Single substitutions in a minibinder against a Domibacillus DsbA family protein

The target is a DsbA family protein from Domibacillus, with the sequence: MTVKISVYSDYVCPLCFLTKQSLYEALKEKDDIDIQWIPFEQSAQADTLQKEERILYWKETVYPLAEKMGVSITLPDVTPYPSSRLASEGYYFAKAHGKAREYTDRLMDAFFQEQQNIGQVEVLSRLAAEIGLDQQAYEEALKQRLYEETHKNELDRAHNKANVTSVPALIAGCTKVSGVPVKEALEQLINQEQKPKKKKVTLLMNGPSCGINGCQ

The starting design is a 72-residue minibinder: SRDEKYIRLQELGAELNALLERAAKGIATEKEKARIVEAGREFEALYEELGVYDEISFVIALSFRRWMAENN

Predicted structure:
């Protein structure tokens, strides 16, 4: 039986990139786990950060965390810092064509390791072609905003049903991890989907709320 | 729960951001300045407890610490 892990993520969020790399490392010897990347466009407040504040954030938080996690990452030299809205809409085109995971991986690598501006339709269209999507059809879908309502509805569902308020957020079965997971939390998330119930009954609380795939 | 604390952190952050803007413009009242201190301390406690590391919360915490250093 394939275990599903839902990961709410923003393509321009460095913490989401770090989490992706750590999650893939933790899963490399497992073949019965399906990761569902779900775009979560963070609030417009992130669009108002000054360049100096972002540089300081990376110096004091992102780089030290990346080093601790063993992940290579670089602050992209892309100005202004791009919106992930069109990238997020394009995800649903890619998903409809069976390329959801390839799309997520390609966009985050393009942004954090190749410094490509994934806020631009031309860049996104080229990246889509690289993973085997029809470049013209993808570009037209973005220009026509074909998946705008789908993206909006899925954001509403993330807020209202999954109670996701920030990214990264990981959900598997009845377990939810908000924020960048420590190694133990990732292992617990993976192992709970594959191991029996705990020996000790929860004495303080009932089991978790069932909001997703049997926890809703 | 952890999710409730995340929501509280975001609520405090939005309030702090607005109050710190008013203080930077020189138009914050004494009640608003007292609220900055109260909300800011709660915000920092939640920020450290949750270990979320998100960019917006980082900037808010930095702004609060700078304000406290200048006004206390």
């Amino acid at each position: 039986m394939t275990v599903k892990i839902s990961v709410y993520s923003d393509y321009v969020c460095p913490l989401c990139f770090l989490t992706k790399q750590s999650l893939y490392e933790a899963l490399k010897e497992k073949d019965d786990i399906d990761i569902q990347w779900i775009p979560f466009e963070q609030s417009a407040q992130a669009d108002t950060l000054q360049k100096e504040e972002r540089i300081l954030y990376w110096k004091e938080t992102v780089y030290p965390l990346a080093e601790k996690m063993g992940v290579s990452i670089t602050l992209p030299d892309v100005t202004p810092y791009p919106s992930s809205r069109l990238a997020s809409e394009g995800y649903y085109f890619a998903k409809a064509h069976g390329k959801a995971r390839e799309y997520t991986d390609r966009l985050m690598d393009a942004f954090f390791q190749e410094q490509q501006n994934i806020g631009q339709v031309e860049v996104l269209s080229r990246l889509a072609a690289e993973i085997g999507l029809d470049q013209q059809a993808y570009e037209e879908a973005l220009k026509q905003r074909l998946y705008e309502e789908t993206h909006k509805n899925e954001l509403d569902r993330a807020h209202n049903k999954a109670n996701v308020t920030s990214v990264p957020a990981l959900i598997a079965g009845c377990t939810k991890v908000s924020g960048v997971p420590v190694k133990e939390a990732l292992e617990q998330l993976i192992n709970q989907e594959q191991k029996p119930k705990k020996k000790k009954v929860t004495l303080l609380m009932n089991g978790p709320s069932c909001g997703i795939n049997g926890c809703q | 729960s952890r999710d409730e604390k995340y929501i509280r952190l975001q609520e405090l952050g939005a309030e702090l951001n607005a109050l710190l803007e008013r203080a930077a413009k020189g138009i914050a009242t004494e009640k608003e300045k007292a609220r900055i201190v109260e909300a800011g301390r709660e915000f920092e406690a939640l920020y450290e407890e949750l270990g979320v590391y998100d960019e917006i919360s980082f900037v808010i915490a930095l702004s609060f610490r700078r304000w406290m250093a200048e006004n206390n």

All structures and effects on binding described here are computed, and none has been measured.

The first candidate changes binder Glu55 to Asp. Glu55, in helix 3, rests against target Leu49 and Tyr57, forms a salt bridge with Arg54 and makes a backbone hydrogen bond to Tyr57. Predicted binding is reduced, and the starting design is retained. The variant cannot be placed reliably on the target, so its contacts are unknown. Aspartate keeps the charge but is one methylene shorter, which may leave it poorly positioned to reach Arg54.

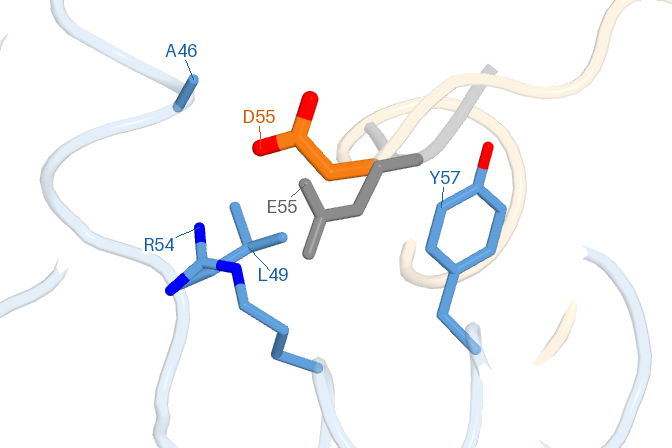
Glu55 to Asp is overlaid on the earlier design's pose, with the old side chain in gray, the new one in orange and target Ala46, Leu49, Arg54 and Tyr57 in blue. Dashes in these pictures mark polar contacts in a single prediction; the text goes by what most predictions agree on, which may be fewer bonds.

In the binder loop before helix 3, Tyr53 to Asn replaces a residue that contacts target Thr61 and makes a backbone hydrogen bond to Tyr57. The modelled interface improves, and this becomes the best design so far. Asn53 keeps both interactions, so the aromatic ring appears unnecessary, but the contacts do not explain the gain.

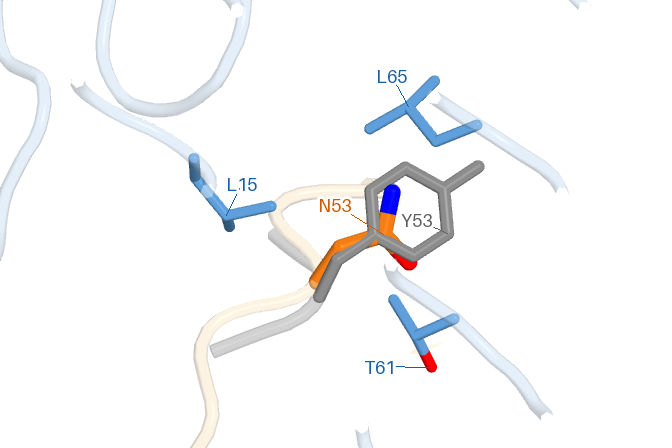
Tyr53 to Asn is shown with target Leu15, Thr61 and Leu65.

With Asn53 in place, the next candidate changes Asp54 to Val, at a binder loop position that only grazes target Leu15 and Tyr57. Predicted binding is sharply reduced, and Asp54 stays. No dependable bound arrangement emerges. Since the aspartate makes so little contact, the cause may lie in the loop itself, whose shape could be disturbed by a branched, nonpolar side chain.

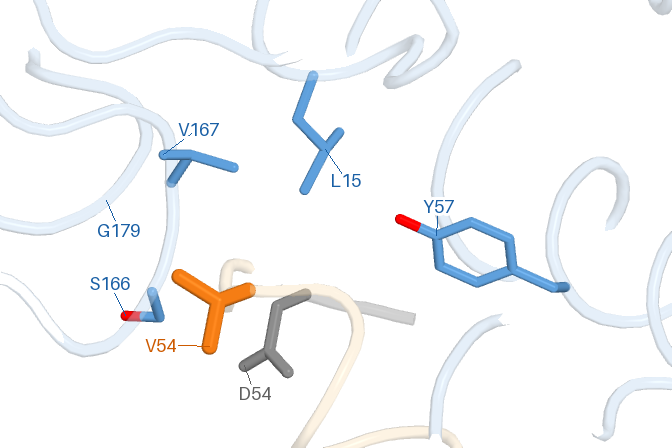
Asp54 to Val is shown with target Leu15, Tyr57, Ser166 and Val167.

Binder Glu55 to Tyr puts an aromatic ring in place of the acid that pairs with target Arg54 and lies against Leu49 and Tyr57. The modelled interface deteriorates greatly, and the substitution is dropped. The binder's position on the target becomes uncertain. Loss of the negative charge is a plausible cause, perhaps compounded by the bulk of the ring.

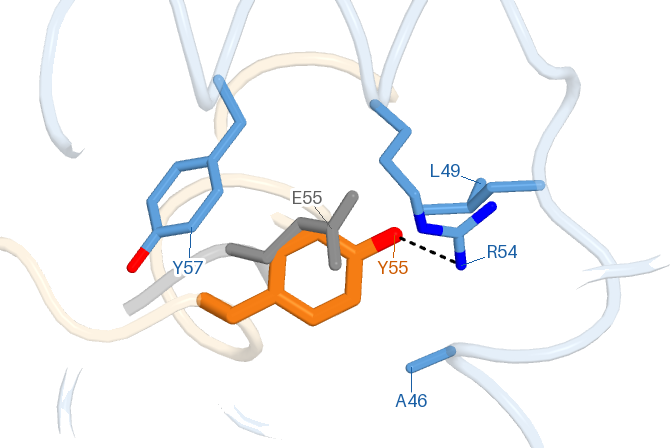
Glu55 to Tyr appears beside target Ala46, Leu49, Arg54 and Tyr57.

Glu55 to Leu exchanges the same salt-bridging binder residue for an aliphatic one. Predicted binding is reduced, so glutamate remains. Leu55 preserves the packing against target Leu49 and Tyr57 and the backbone hydrogen bond, but cannot pair with Arg54. Elsewhere, binder Gln10 gains a hydrogen bond to target Thr165, while binder Leu62 and Arg66 gain packing and a salt bridge, respectively, with target Glu53. Binder Phe58 loses touch with target Glu60, as does binder Val59 with target Glu53. The gains apparently do not offset these losses and the missing Arg54 salt bridge.

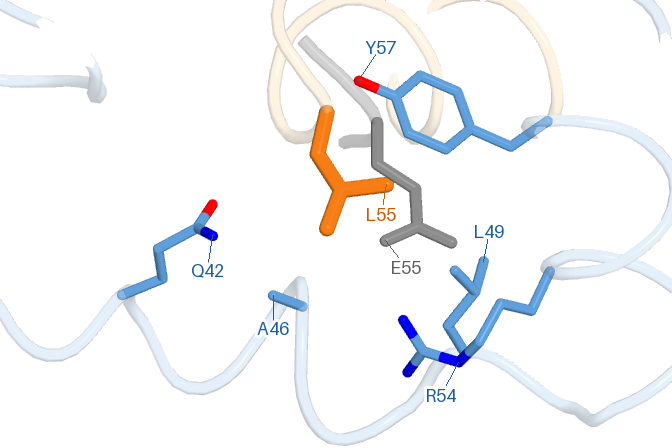
Glu55 to Leu is shown with target Gln42, Ala46, Leu49, Arg54 and Tyr57.

Further along binder helix 3, Phe58 to Val alters a residue that lies across target Leu56, Tyr57 and Glu60. The result is a large reduction in predicted binding, and Phe58 is kept. The variant has no well-defined placement on the target. Valine is probably too short to cover the same surface as the ring, and it is also less suited to a helix.

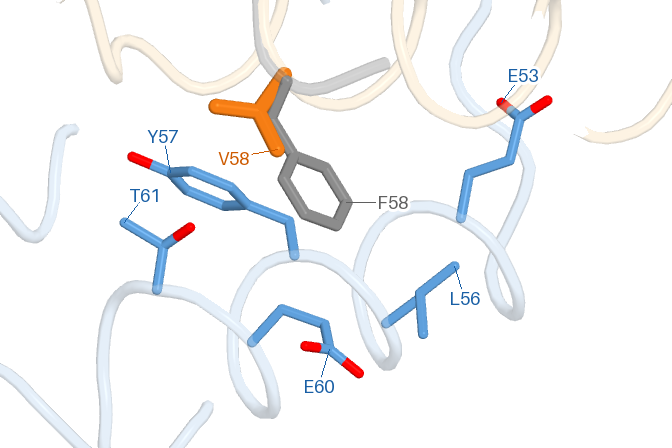
Phe58 to Val is shown with target Leu56, Tyr57 and Glu60.

Ser63 to Arg changes a binder position in helix 3 that has no consistent contact with the target. The modelled interface improves greatly, making this candidate, with Asn53 and Arg63, the best design so far. Arg63 forms a salt bridge with target Glu53 and a hydrogen bond to the backbone of Thr48. Its long side chain likely spans a gap that serine cannot, bringing positive charge to an acidic partner.

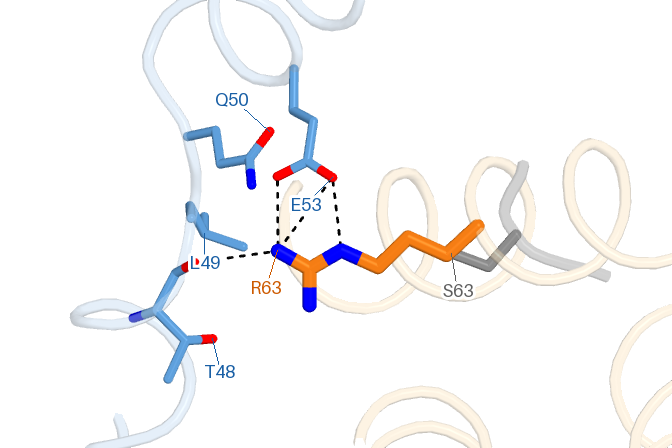
Ser63 to Arg appears with target Thr48, Leu49, Gln50 and Glu53.

Binder Glu55 to Tyr is now tested in the presence of Arg63. The glutamate still contacts target Leu49 and Tyr57 and pairs with Arg54. Predicted binding is reduced, and Glu55 again stays. This time the complex can be modelled: Tyr55 sits against Leu49, Arg54 and Tyr57 and keeps the backbone hydrogen bond, but the salt bridge is gone. Touching Arg54 seems a poor substitute for complementing its charge.

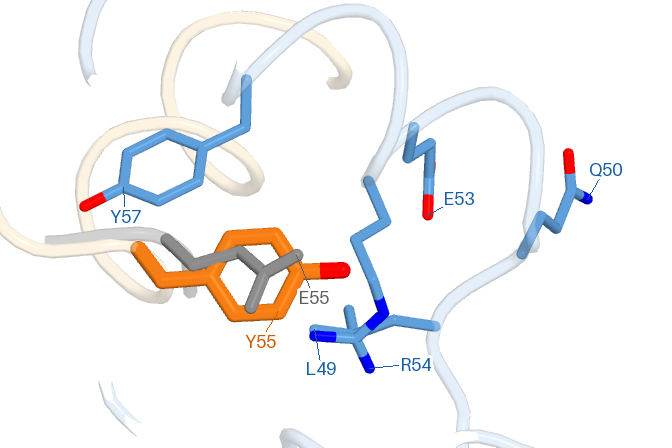
Glu55 to Tyr is shown with target Leu49, Gln50, Glu53, Arg54 and Tyr57.

Arg63 to Ala shortens the binder side chain that reaches target Glu53 and the Thr48 backbone. The modelled interface deteriorates, so arginine is retained. Ala63 has no lasting contact with the target, and the binder shifts, bringing its Asp3 against target Lys176. That contact does not appear to compensate for the lost salt bridge and hydrogen bond.

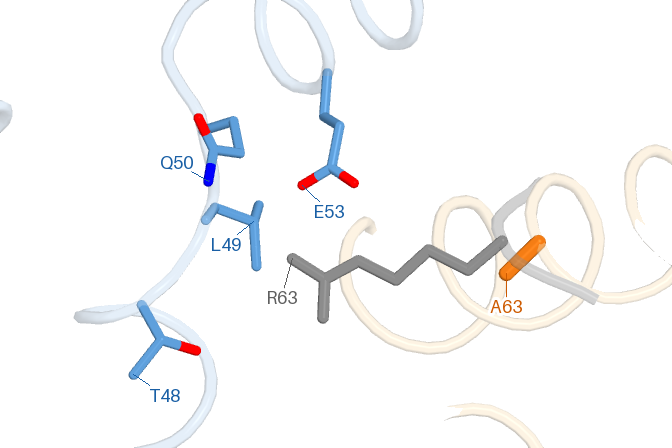
Arg63 to Ala is shown with target Thr48, Leu49, Gln50 and Glu53.

Binder Arg63 to Asn places a neutral amide at the position that engages target Thr48 and Glu53. This also reduces predicted binding and is not carried forward. Asn63 only brushes Glu53, which suggests that polarity is insufficient without the length or charge of arginine.

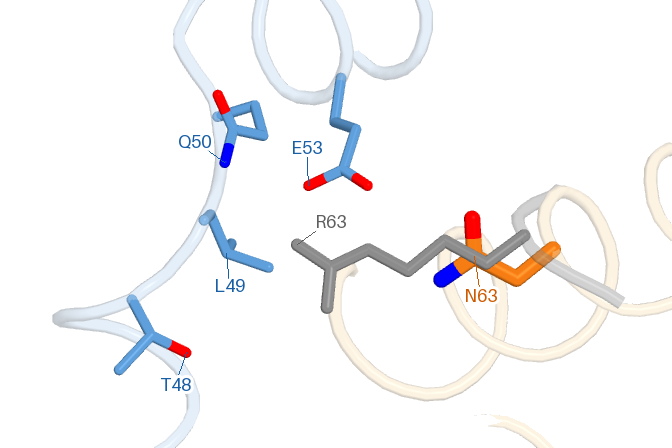
Arg63 to Asn appears beside target Thr48, Leu49, Gln50 and Glu53.

Back in the binder loop, Asn53 to Thr replaces a residue that now meets the target through a backbone hydrogen bond to Tyr57. Predicted binding is essentially unchanged, and Asn53 remains. Thr53 makes the same bond. Either small polar side chain seems acceptable, as might be expected for an interaction made through the backbone.

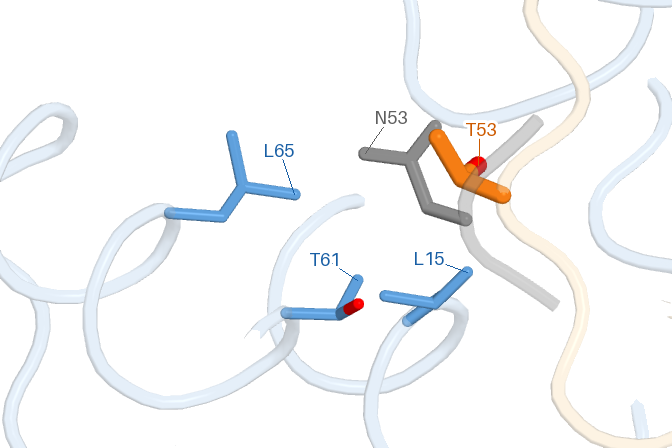
Asn53 to Thr is shown with target Leu15, Thr61 and Leu65.

In binder helix 1, Tyr6 to Glu replaces a ring that leans on Ser178 in a target strand. Predicted binding is improved, and Glu6 joins Asn53 and Arg63 in the best design so far. The glutamate forms a hydrogen bond with Ser178. Binder Asp3 also gains a hydrogen bond to target Asn163, while binder Ile7 and Gln10 settle against target Asn163 and Thr165, respectively. A slimmer side chain that accepts hydrogen bonds may let helix 1 fit this polar surface more closely.

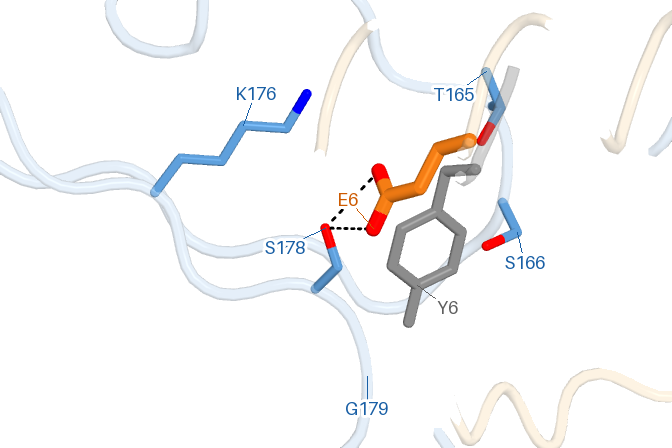
Tyr6 to Glu is shown with target Thr165, Ser166, Lys176 and Ser178.

Asp3 to Tyr, in the same binder helix, changes a residue that hydrogen bonds to target Asn163 and forms a salt bridge with Lys176. The modelled interface is about as good as before, and Asp3 is kept. Tyr3 lies against target Asn163 and Thr165. Binder Glu6 now contacts Thr165 and hydrogen bonds to it in place of Ser178, binder Ile7 moves from Asn163 to Thr165, and binder Asp54 parts from target Ser166. The gains and losses appear to balance.

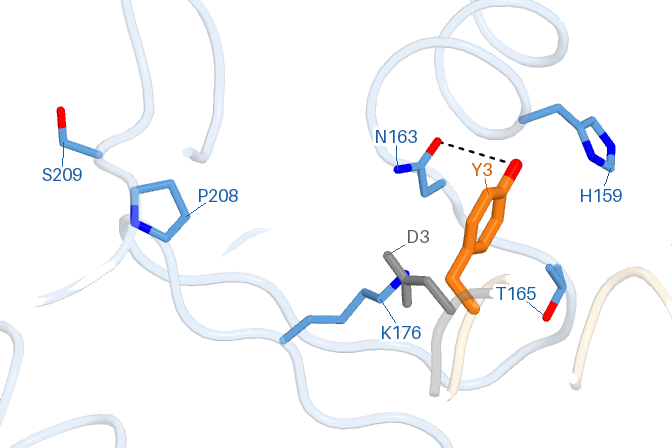
Asp3 to Tyr appears with target His159, Asn163, Thr165 and Lys176.

Phe58 to Tyr adds a hydroxyl to the binder ring that covers target Leu56, Tyr57 and Glu60. There is little change in predicted binding, so phenylalanine stays. Tyr58 still contacts Leu56 and Tyr57 and now forms a hydrogen bond with Glu60. Taken with the valine result, this suggests that the ring matters most. The added bond may do little more than replace bonds to water.

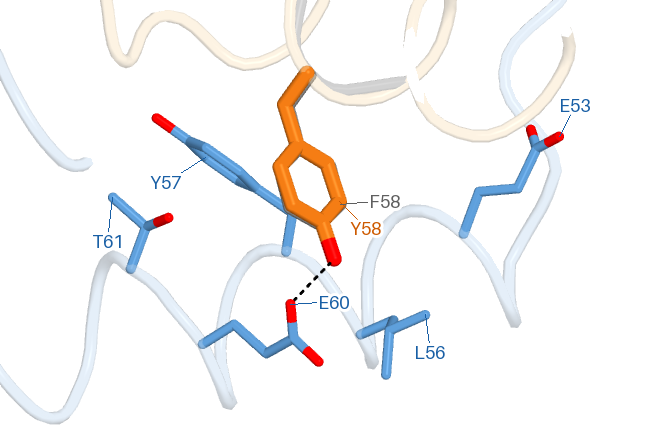
Phe58 to Tyr is shown with target Leu56, Tyr57 and Glu60.

Binder Arg63 to Ala is next made in the design carrying Glu6, where the arginine pairs with target Glu53 and hydrogen bonds to both the backbone and the side chain of Thr48. Predicted binding is reduced, and Arg63 is retained. Alanine again makes no persistent contact, so the added interactions on helix 1 do not seem to make the arginine dispensable.

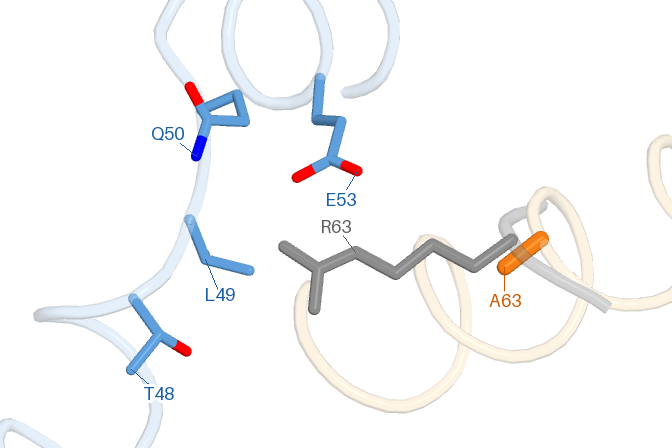
Arg63 to Ala appears with target Thr48, Leu49, Gln50 and Glu53.

Ile60 to Pro alters a residue in binder helix 3 that has only marginal contact with target Gln45. Predicted binding stays about level, and the substitution is not adopted. Pro60 does not consistently reach the target. Binder Leu62 gains contact with target Glu53, while binder Ile56 leaves target Gln45 and binder Arg63 loses its hydrogen bond to the target Thr48 side chain. Proline often disrupts helices, and the contacts do not show why it is tolerated here.

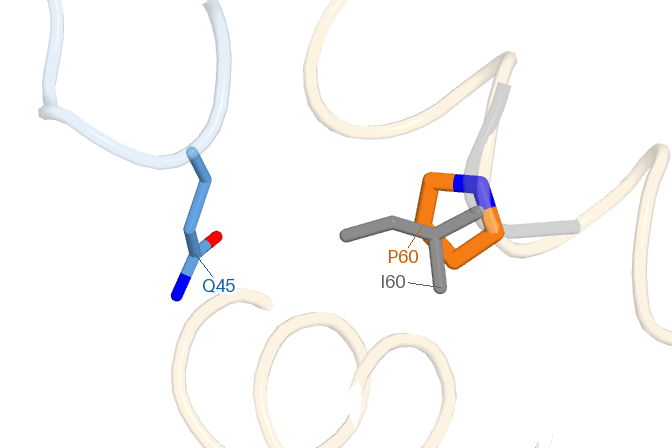
Ile60 to Pro is shown with target Gln45.

Asn17 to Lys lengthens a side chain in binder helix 1 that just reaches target Gln45 and Thr48. The modelled interface neither improves nor deteriorates appreciably, and Asn17 stays. Lys17 forms a hydrogen bond with Thr48, but binder Arg63 loses its own bond to that side chain, so one donor may simply replace another.

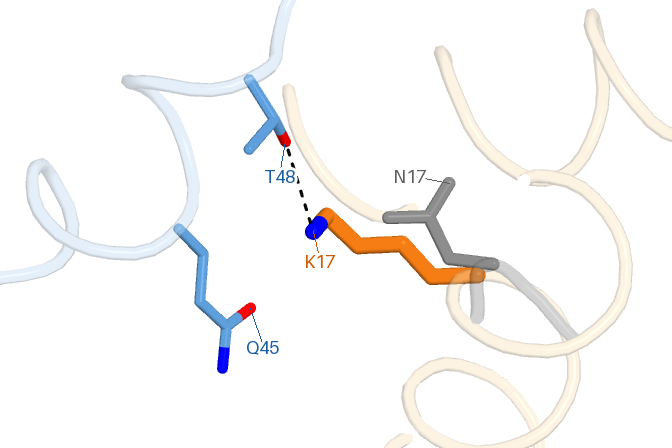
Asn17 to Lys is shown with target Gln45 and Thr48.

The best design overall combines Tyr6 to Glu, Tyr53 to Asn and Ser63 to Arg. Its interface is modelled with confidence, and its predicted binding is greatly improved over that of the starting design.

Its sequence is: SRDEKEIRLQELGAELNALLERAAKGIATEKEKARIVEAGREFEALYEELGVNDEISFVIALRFRRWMAENN

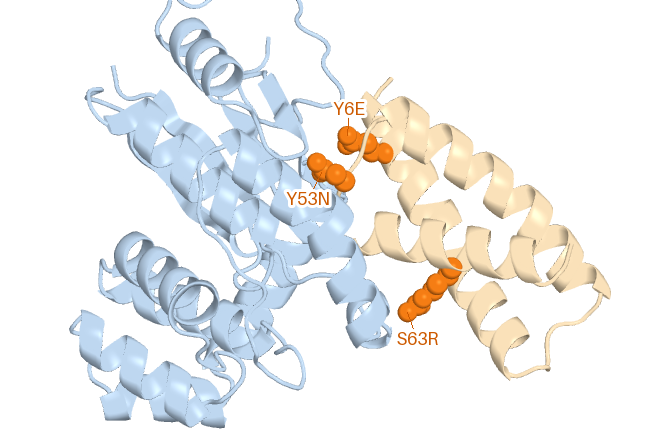
The whole final complex is shown with the target in pale blue, the binder in pale orange and the side chains that differ from the start as orange spheres.

The predictions favor a binder whose helix 3 meets the target between Gln45 and Glu60 with both nonpolar packing and long, complementary charged side chains. Binder position 55 does best with glutamate, which reaches target Arg54 while lying against Leu49 and Tyr57. Position 58 favors an aromatic ring, phenylalanine or tyrosine, over target Leu56 and Tyr57, and position 63 favors arginine directed at target Glu53 and Thr48. Binder Ile56, Val59 and Leu62 add packing, and binder Arg66 pairs with target Glu52, although these positions are not varied.

Outside that helix, the predictions prefer a small polar residue at binder position 53 and glutamate over tyrosine at position 6, facing target Ser178. Binder positions 3, 17 and 60 tolerate the substitution tried at each without benefit. The changes to avoid, on the computed evidence, are shortening Glu55 or removing its charge, replacing Asp54 or Phe58 with valine, and leaving a short, neutral side chain at position 63.